# Designing a minibinder for adenylyl-sulfate kinase

The target is bacterial adenylyl-sulfate kinase, an enzyme of sulfate assimilation. The site spans helices, a strand and nearby loops, where hydrophobic side chains lie among charged and polar ones.

Target sequence: MTDRGIILWFTGLSGAGKSTLAEQLAPVLSARGRNVEVLDGDEVRTNLSKGLGFSKEDRDTNIRRIGYVARLLSRNGVAVITAAISPYAAIRDEVRASIADEPCEFVEIHVDCSIEELTRRDVKGLYEKAIRGEIENFTGISDPYEAPEDPEVRVNSETQSEDESLGDIVGYLESRDLIAAGDAS

Starting binder, 64 residues in three helices: EDIKELLEELKKLVKEEPDPHARNLLKAAIEVIEKVGIDNPFAKFVARVLLRAIARALRMARRR

All structures and outcomes here are computed, and none has been checked by experiment. Every substitution is in the binder, and each mutant is built on the best design so far.

## The hydrophobic patch

Is the L25I, F45Q, L50Y mutant predicted to outperform the starting design?

Result: No, it fares far worse. Originally, binder Leu25, Phe45 and Leu50 rest against target Asn76, Glu43/Leu48 and Leu72, respectively. The mutant cannot be placed reliably, and no single substitution can be blamed.

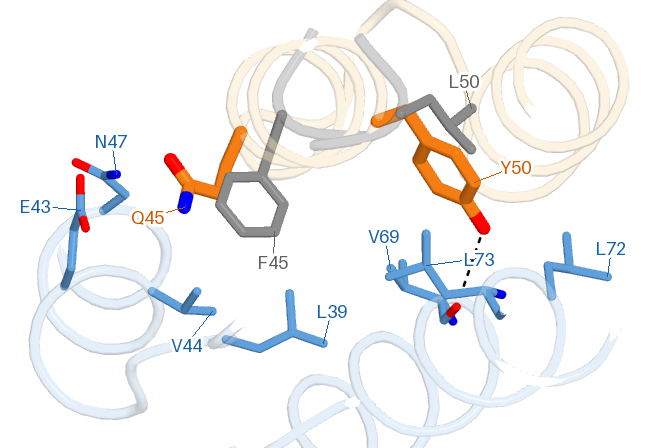
F45Q and L50Y near target Glu43 and Leu72, with old side chains gray, new ones orange and target residues blue. These views use one predicted model apiece and draw its polar contacts as dashes; the text counts only contacts that most of the models share.

Which is expected to bind more tightly, the F42Y, F45M, R52E mutant or the starting design?

Result: The starting design, by far. Its Phe42 and Phe45 both touch target Leu48, and its Arg52 pairs with target Glu37. A glutamate might repel that acid, but the mutant has no dependable placement to show it.

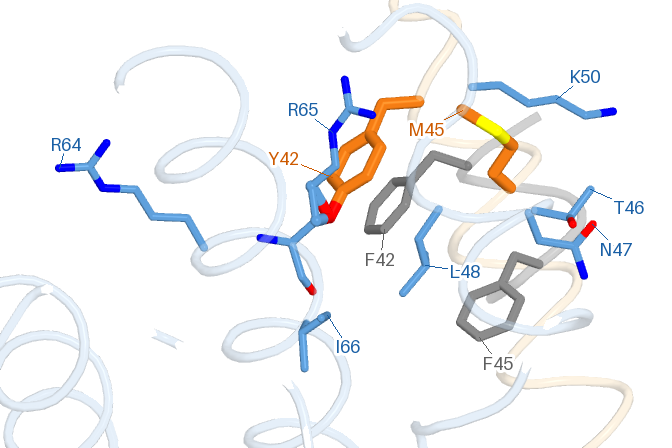
F42Y and F45M near target Asn47, Leu48 and Arg65.

## Along the binder's second helix

Is N24G predicted to bind worse than the starting design?

Result: No, better, and it becomes the best design so far. Binder Asn24 and Gly24 each only graze target Asn76, so the contacts do not explain the gain.

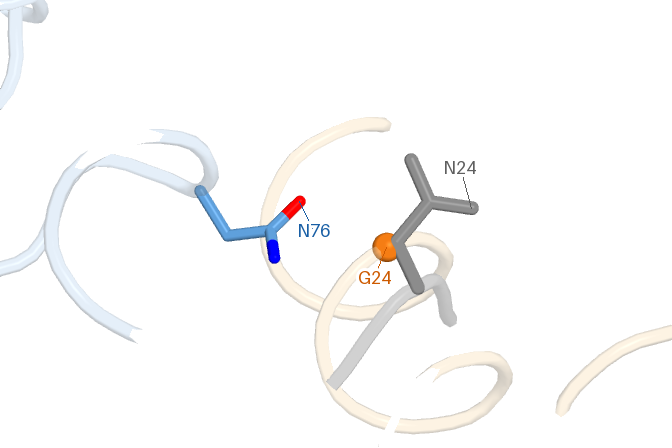
N24G beside target Asn76.

Does adding L26A, A28D and V36E improve predicted binding?

Result: Yes, and all three are carried forward. Binder Ala28 lies against target Leu72, whereas Asp28 forms a salt bridge with target Arg75 and a hydrogen bond with Asn76. Binder positions 26 and 36 make no lasting target contact before or after. The charge pairing is a plausible cause, though it is not tested alone.

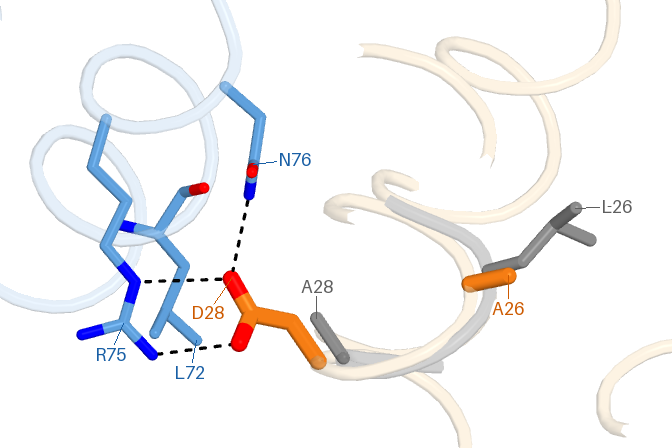
A28D and L26A, with target Leu72, Arg75 and Asn76.

Compare the D28N, F45Q, A53H mutant with the best design so far: which has the stronger predicted binding?

Result: The best design so far. Binder Asn28 keeps the hydrogen bond to target Asn76 but loses the bridge to Arg75, and binder Gln45 loses target Glu43. Binder His53 reaches target Leu73 and Val78, which binder Leu25 no longer touches, suggesting crowding.

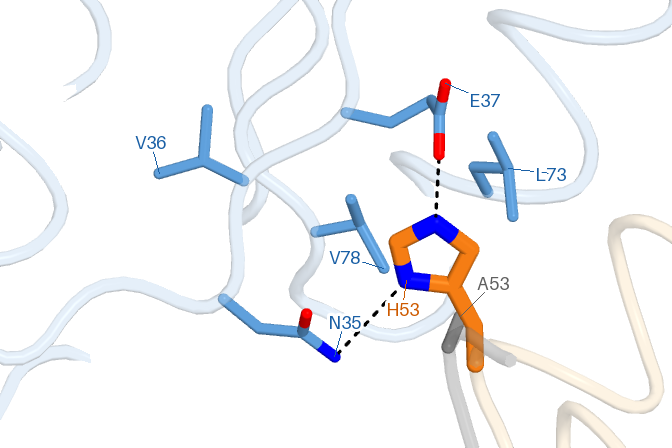
A53H among target Asn35, Glu37, Leu73 and Val78.

## In and around the contact face

Is V46T predicted to weaken binding?

Result: No, the two are comparable, and Val46 stays. Binder Val46 touches target Tyr68, while the similarly shaped threonine touches target Val69, apparently an even trade.

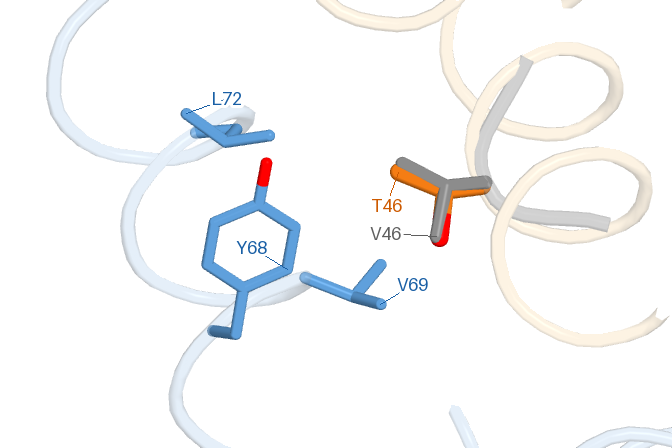
V46T near target Tyr68, Val69 and Leu72.

Is L6V expected to outperform the best design so far?

Result: No, it is on par and is not kept. Neither side chain at this position in the binder's first helix makes sustained contact with the target.

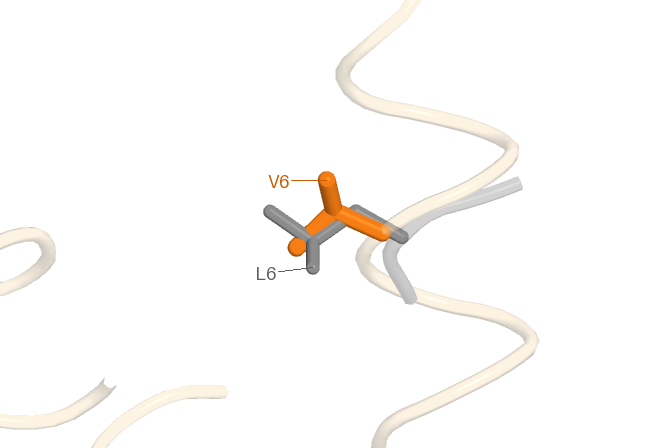
L6V, with no target residue close enough to draw.

Which is modelled to bind more tightly, the G24N, I33L, L51F mutant or the best design so far?

Result: Neither, so the design is unchanged. The restored binder Asn24 gains a hydrogen bond to target Asn76 as binder Asp28 loses its own, while binder positions 33 and 51 remain off the interface. Glycine is evidently dispensable in this combination.

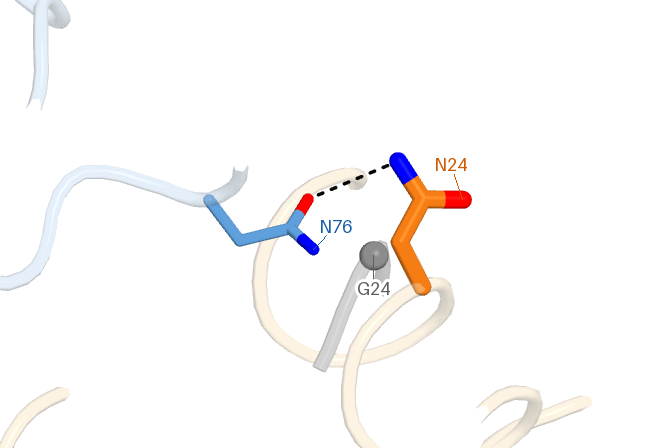
G24N beside target Asn76.

Is the L25E, F42L, R56F mutant predicted to bind worse?

Result: Yes, far worse, with no reliable placement. It puts a charge where binder Leu25 meets target Leu73 and Val78, and removes the binder ring lying against target Leu48, Arg65 and Tyr68. Phenylalanine also cannot reproduce binder Arg56's polar bonds to target Asn35, Val36 and Glu37. Any of these could contribute.

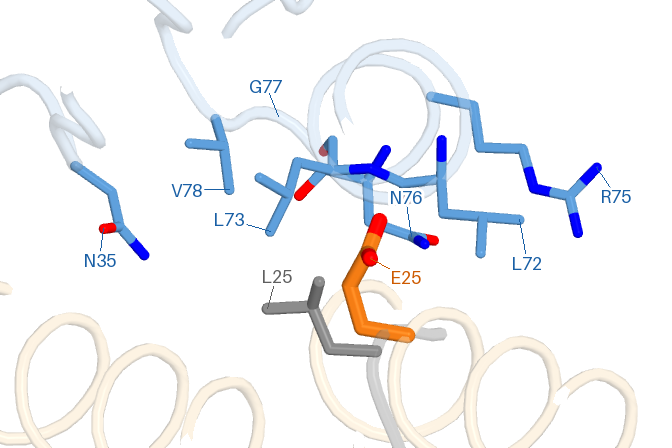
L25E, laid onto the earlier design's pose, near target Leu73, Asn76 and Val78.

## Beside the target's strand

Does the D28E, R48A, A53M mutant beat the best design so far in predicted binding?

Result: No, it underperforms. Binder Glu28 preserves the bonds to target Arg75 and Asn76, but binder Ala48 gives up arginine's links to target Glu43 and Asn47. Binder Met53 adds packing against target Glu37, Leu73 and Val78, while binder Leu50 loses target Leu72 and binder Arg56 loses its hydrogen bond to target Asn35. As with histidine, bulk at position 53 may disturb neighbouring contacts.

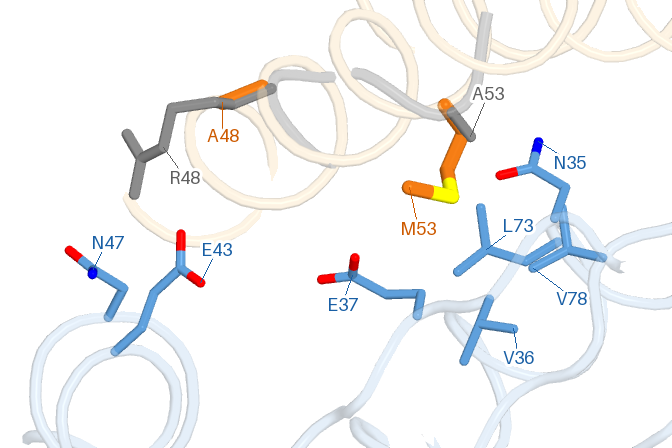
A53M and R48A with target Asn35, Glu37, Glu43 and Asn47.

Between A57Q and the best design so far, which has the higher predicted affinity?

Result: They look equivalent, and Ala57 stays. Binder Ala57 only brushes target Asn35, and glutamine reaches it with a hydrogen bond. Such a bond may gain little over bonding to water.

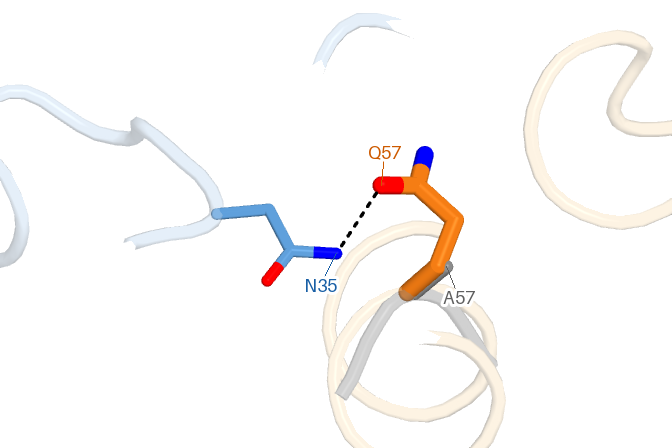
A57Q beside target Asn35.

Is I54T expected to bind less well?

Result: No, it is comparable and is set aside. Although position 54 belongs to the binder's third helix, neither isoleucine nor threonine consistently meets the target.

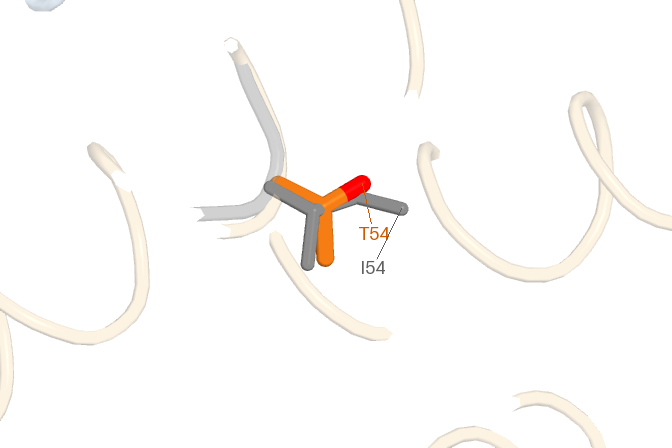
I54T, with no target residue near enough to show.

## Across both contacting helices

Is the H21Q, L25N, F45L mutant predicted to improve on the best design so far?

Result: No, it falls far behind. Binder Gln21 trades histidine's contacts with target Asp3 and Asn76 for a hydrogen bond to Asn35. Binder Leu45 keeps phenylalanine's partners, but the polar binder Asn25 loses target Leu73 and Val78. That lost hydrophobic packing is one possible cause.

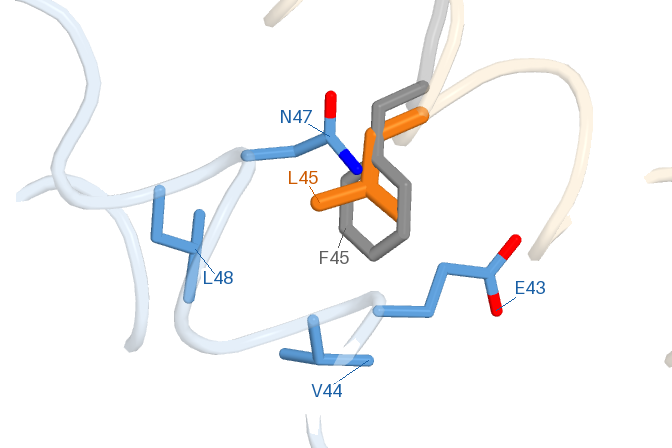
F45L against target Glu43, Val44, Asn47 and Leu48.

Which is computed to bind more tightly, the L25Y, R48N, R52N mutant or the best design so far?

Result: The best design so far, by a wide margin. Binder Tyr25 bonds to the backbone of target Asn76 but loses Leu73. The short, neutral asparagines forfeit binder Arg48's salt bridge to target Glu43 and binder Arg52's bridges to target Glu37 and Glu43.

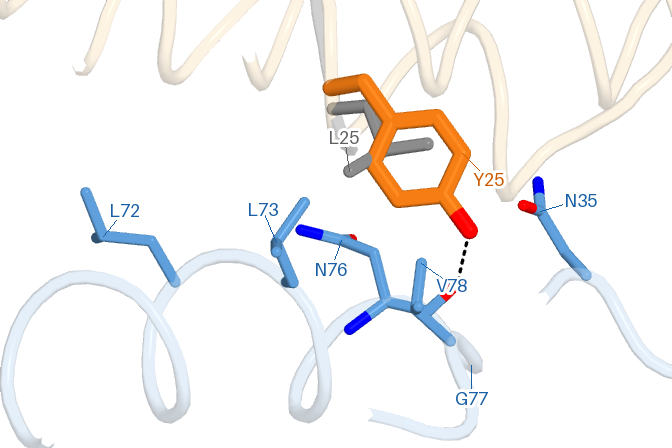
L25Y near target Leu73, Asn76 and Val78.

Is predicted binding worse for the E17T, V46T, R52K mutant?

Result: No, it is about the same, and none is kept. Binder loop position 17 stays off the interface, and binder Thr46 again shifts from target Tyr68 to Val69. Binder Lys52 retains the bridge to target Glu37, though not to Glu43.

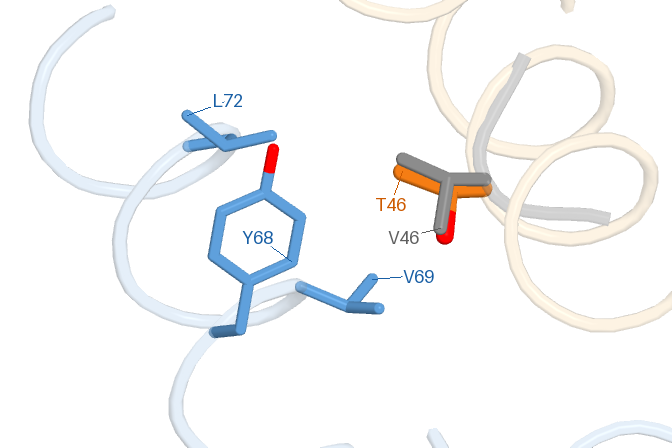
V46T beside target Tyr68, Val69 and Leu72.

Is F42Y alone expected to outperform the best design so far?

Result: No, they are level, and Phe42 stays. Binder Tyr42 still lies against target Leu48 and Arg65, although it loses Tyr68. Either aromatic ring seems to serve.

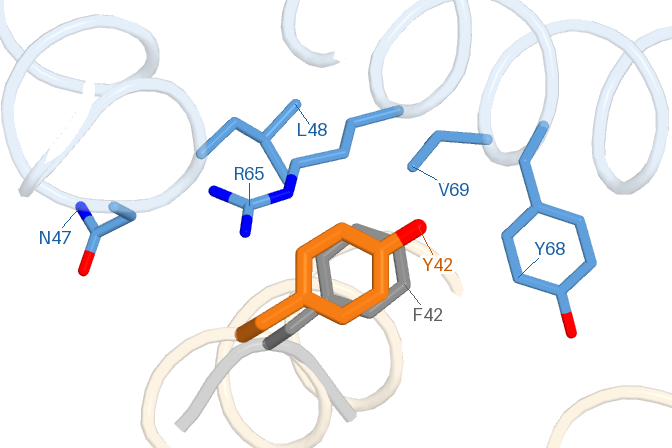
F42Y near target Leu48, Arg65 and Tyr68.

Compare R52K alone with the best design so far: which is predicted to bind more tightly?

Result: Neither, and Arg52 stays. Binder Lys52 holds target Glu37 and releases Glu43, while binder Arg48 loses its hydrogen bond to target Asn47. A positive charge that reaches Glu37 appears sufficient here.

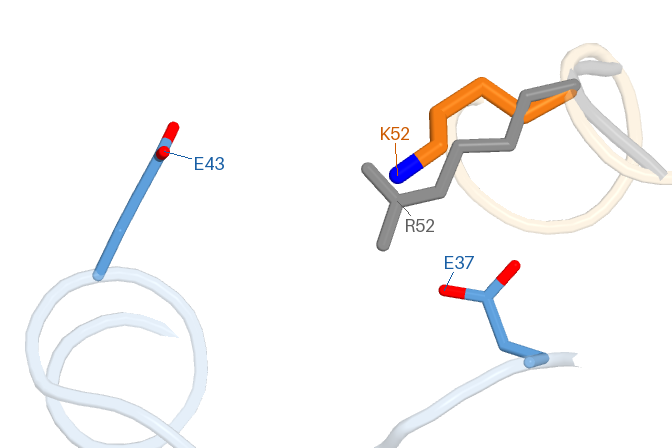
R52K with target Glu37 and Glu43.

Is L25R predicted to bind worse than the best design so far?

Result: Yes, far worse. Binder Arg25 gains a hydrogen bond to the backbone of target Asn76 but abandons leucine's packing with Leu73 and Val78, and binder Val46 loses target Tyr68. This lone substitution suggests that a polar bond cannot make up for the hydrophobic fit here.

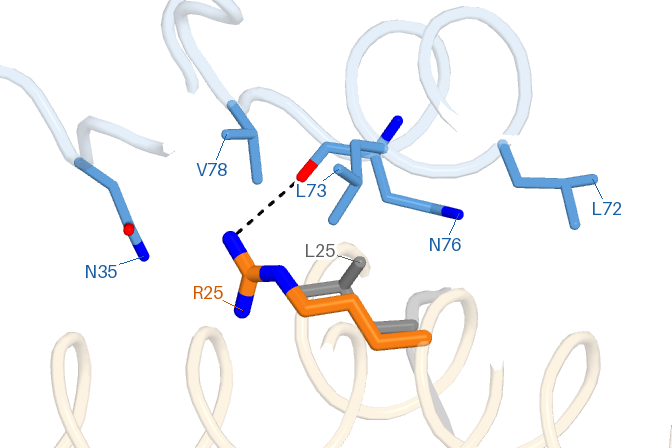
L25R near target Leu73, Asn76 and Val78.

## The whole interface

The best design overall carries N24G, L26A, A28D and V36E. It is predicted to bind far better than the start, with a confidently modelled interface.

Final sequence: EDIKELLEELKKLVKEEPDPHARGLAKDAIEVIEKEGIDNPFAKFVARVLLRAIARALRMARRR

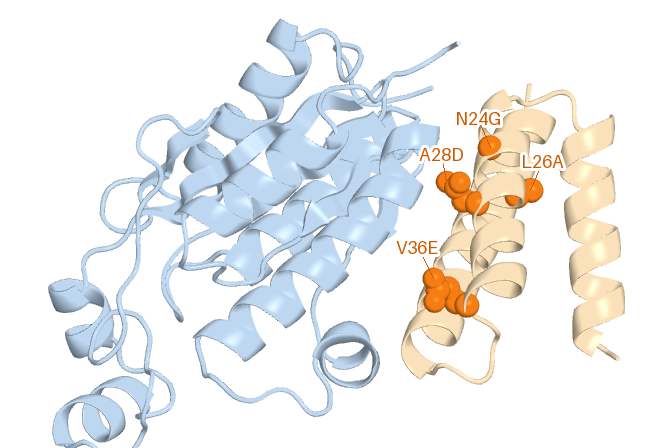
The final complex, with the target pale blue, the binder pale orange and side chains that differ from the start as orange spheres.

The predictions favor leucine at binder position 25, against target Leu73 and Val78. Every mutant replacing it fares far worse, although only arginine is tested alone. Further packing comes from an aromatic ring at binder position 42, together with binder Phe45, Val49 and Leu50, whose individual contributions are untested.

Around this packing, the favored design pairs charges: binder Asp28 with target Arg75, binder Arg48 with target Glu43, and binder Arg52 (or lysine) and Arg56 with target Glu37. Glycine at binder position 24 helps in one setting, for unclear reasons.

The predictions argue against charged or polar residues at binder position 25 and, less firmly because the evidence comes from combined substitutions, against bulk at 53 or removing the positive charges at 48 and 52. An added hydrogen bond at the rim brings no predicted gain by itself.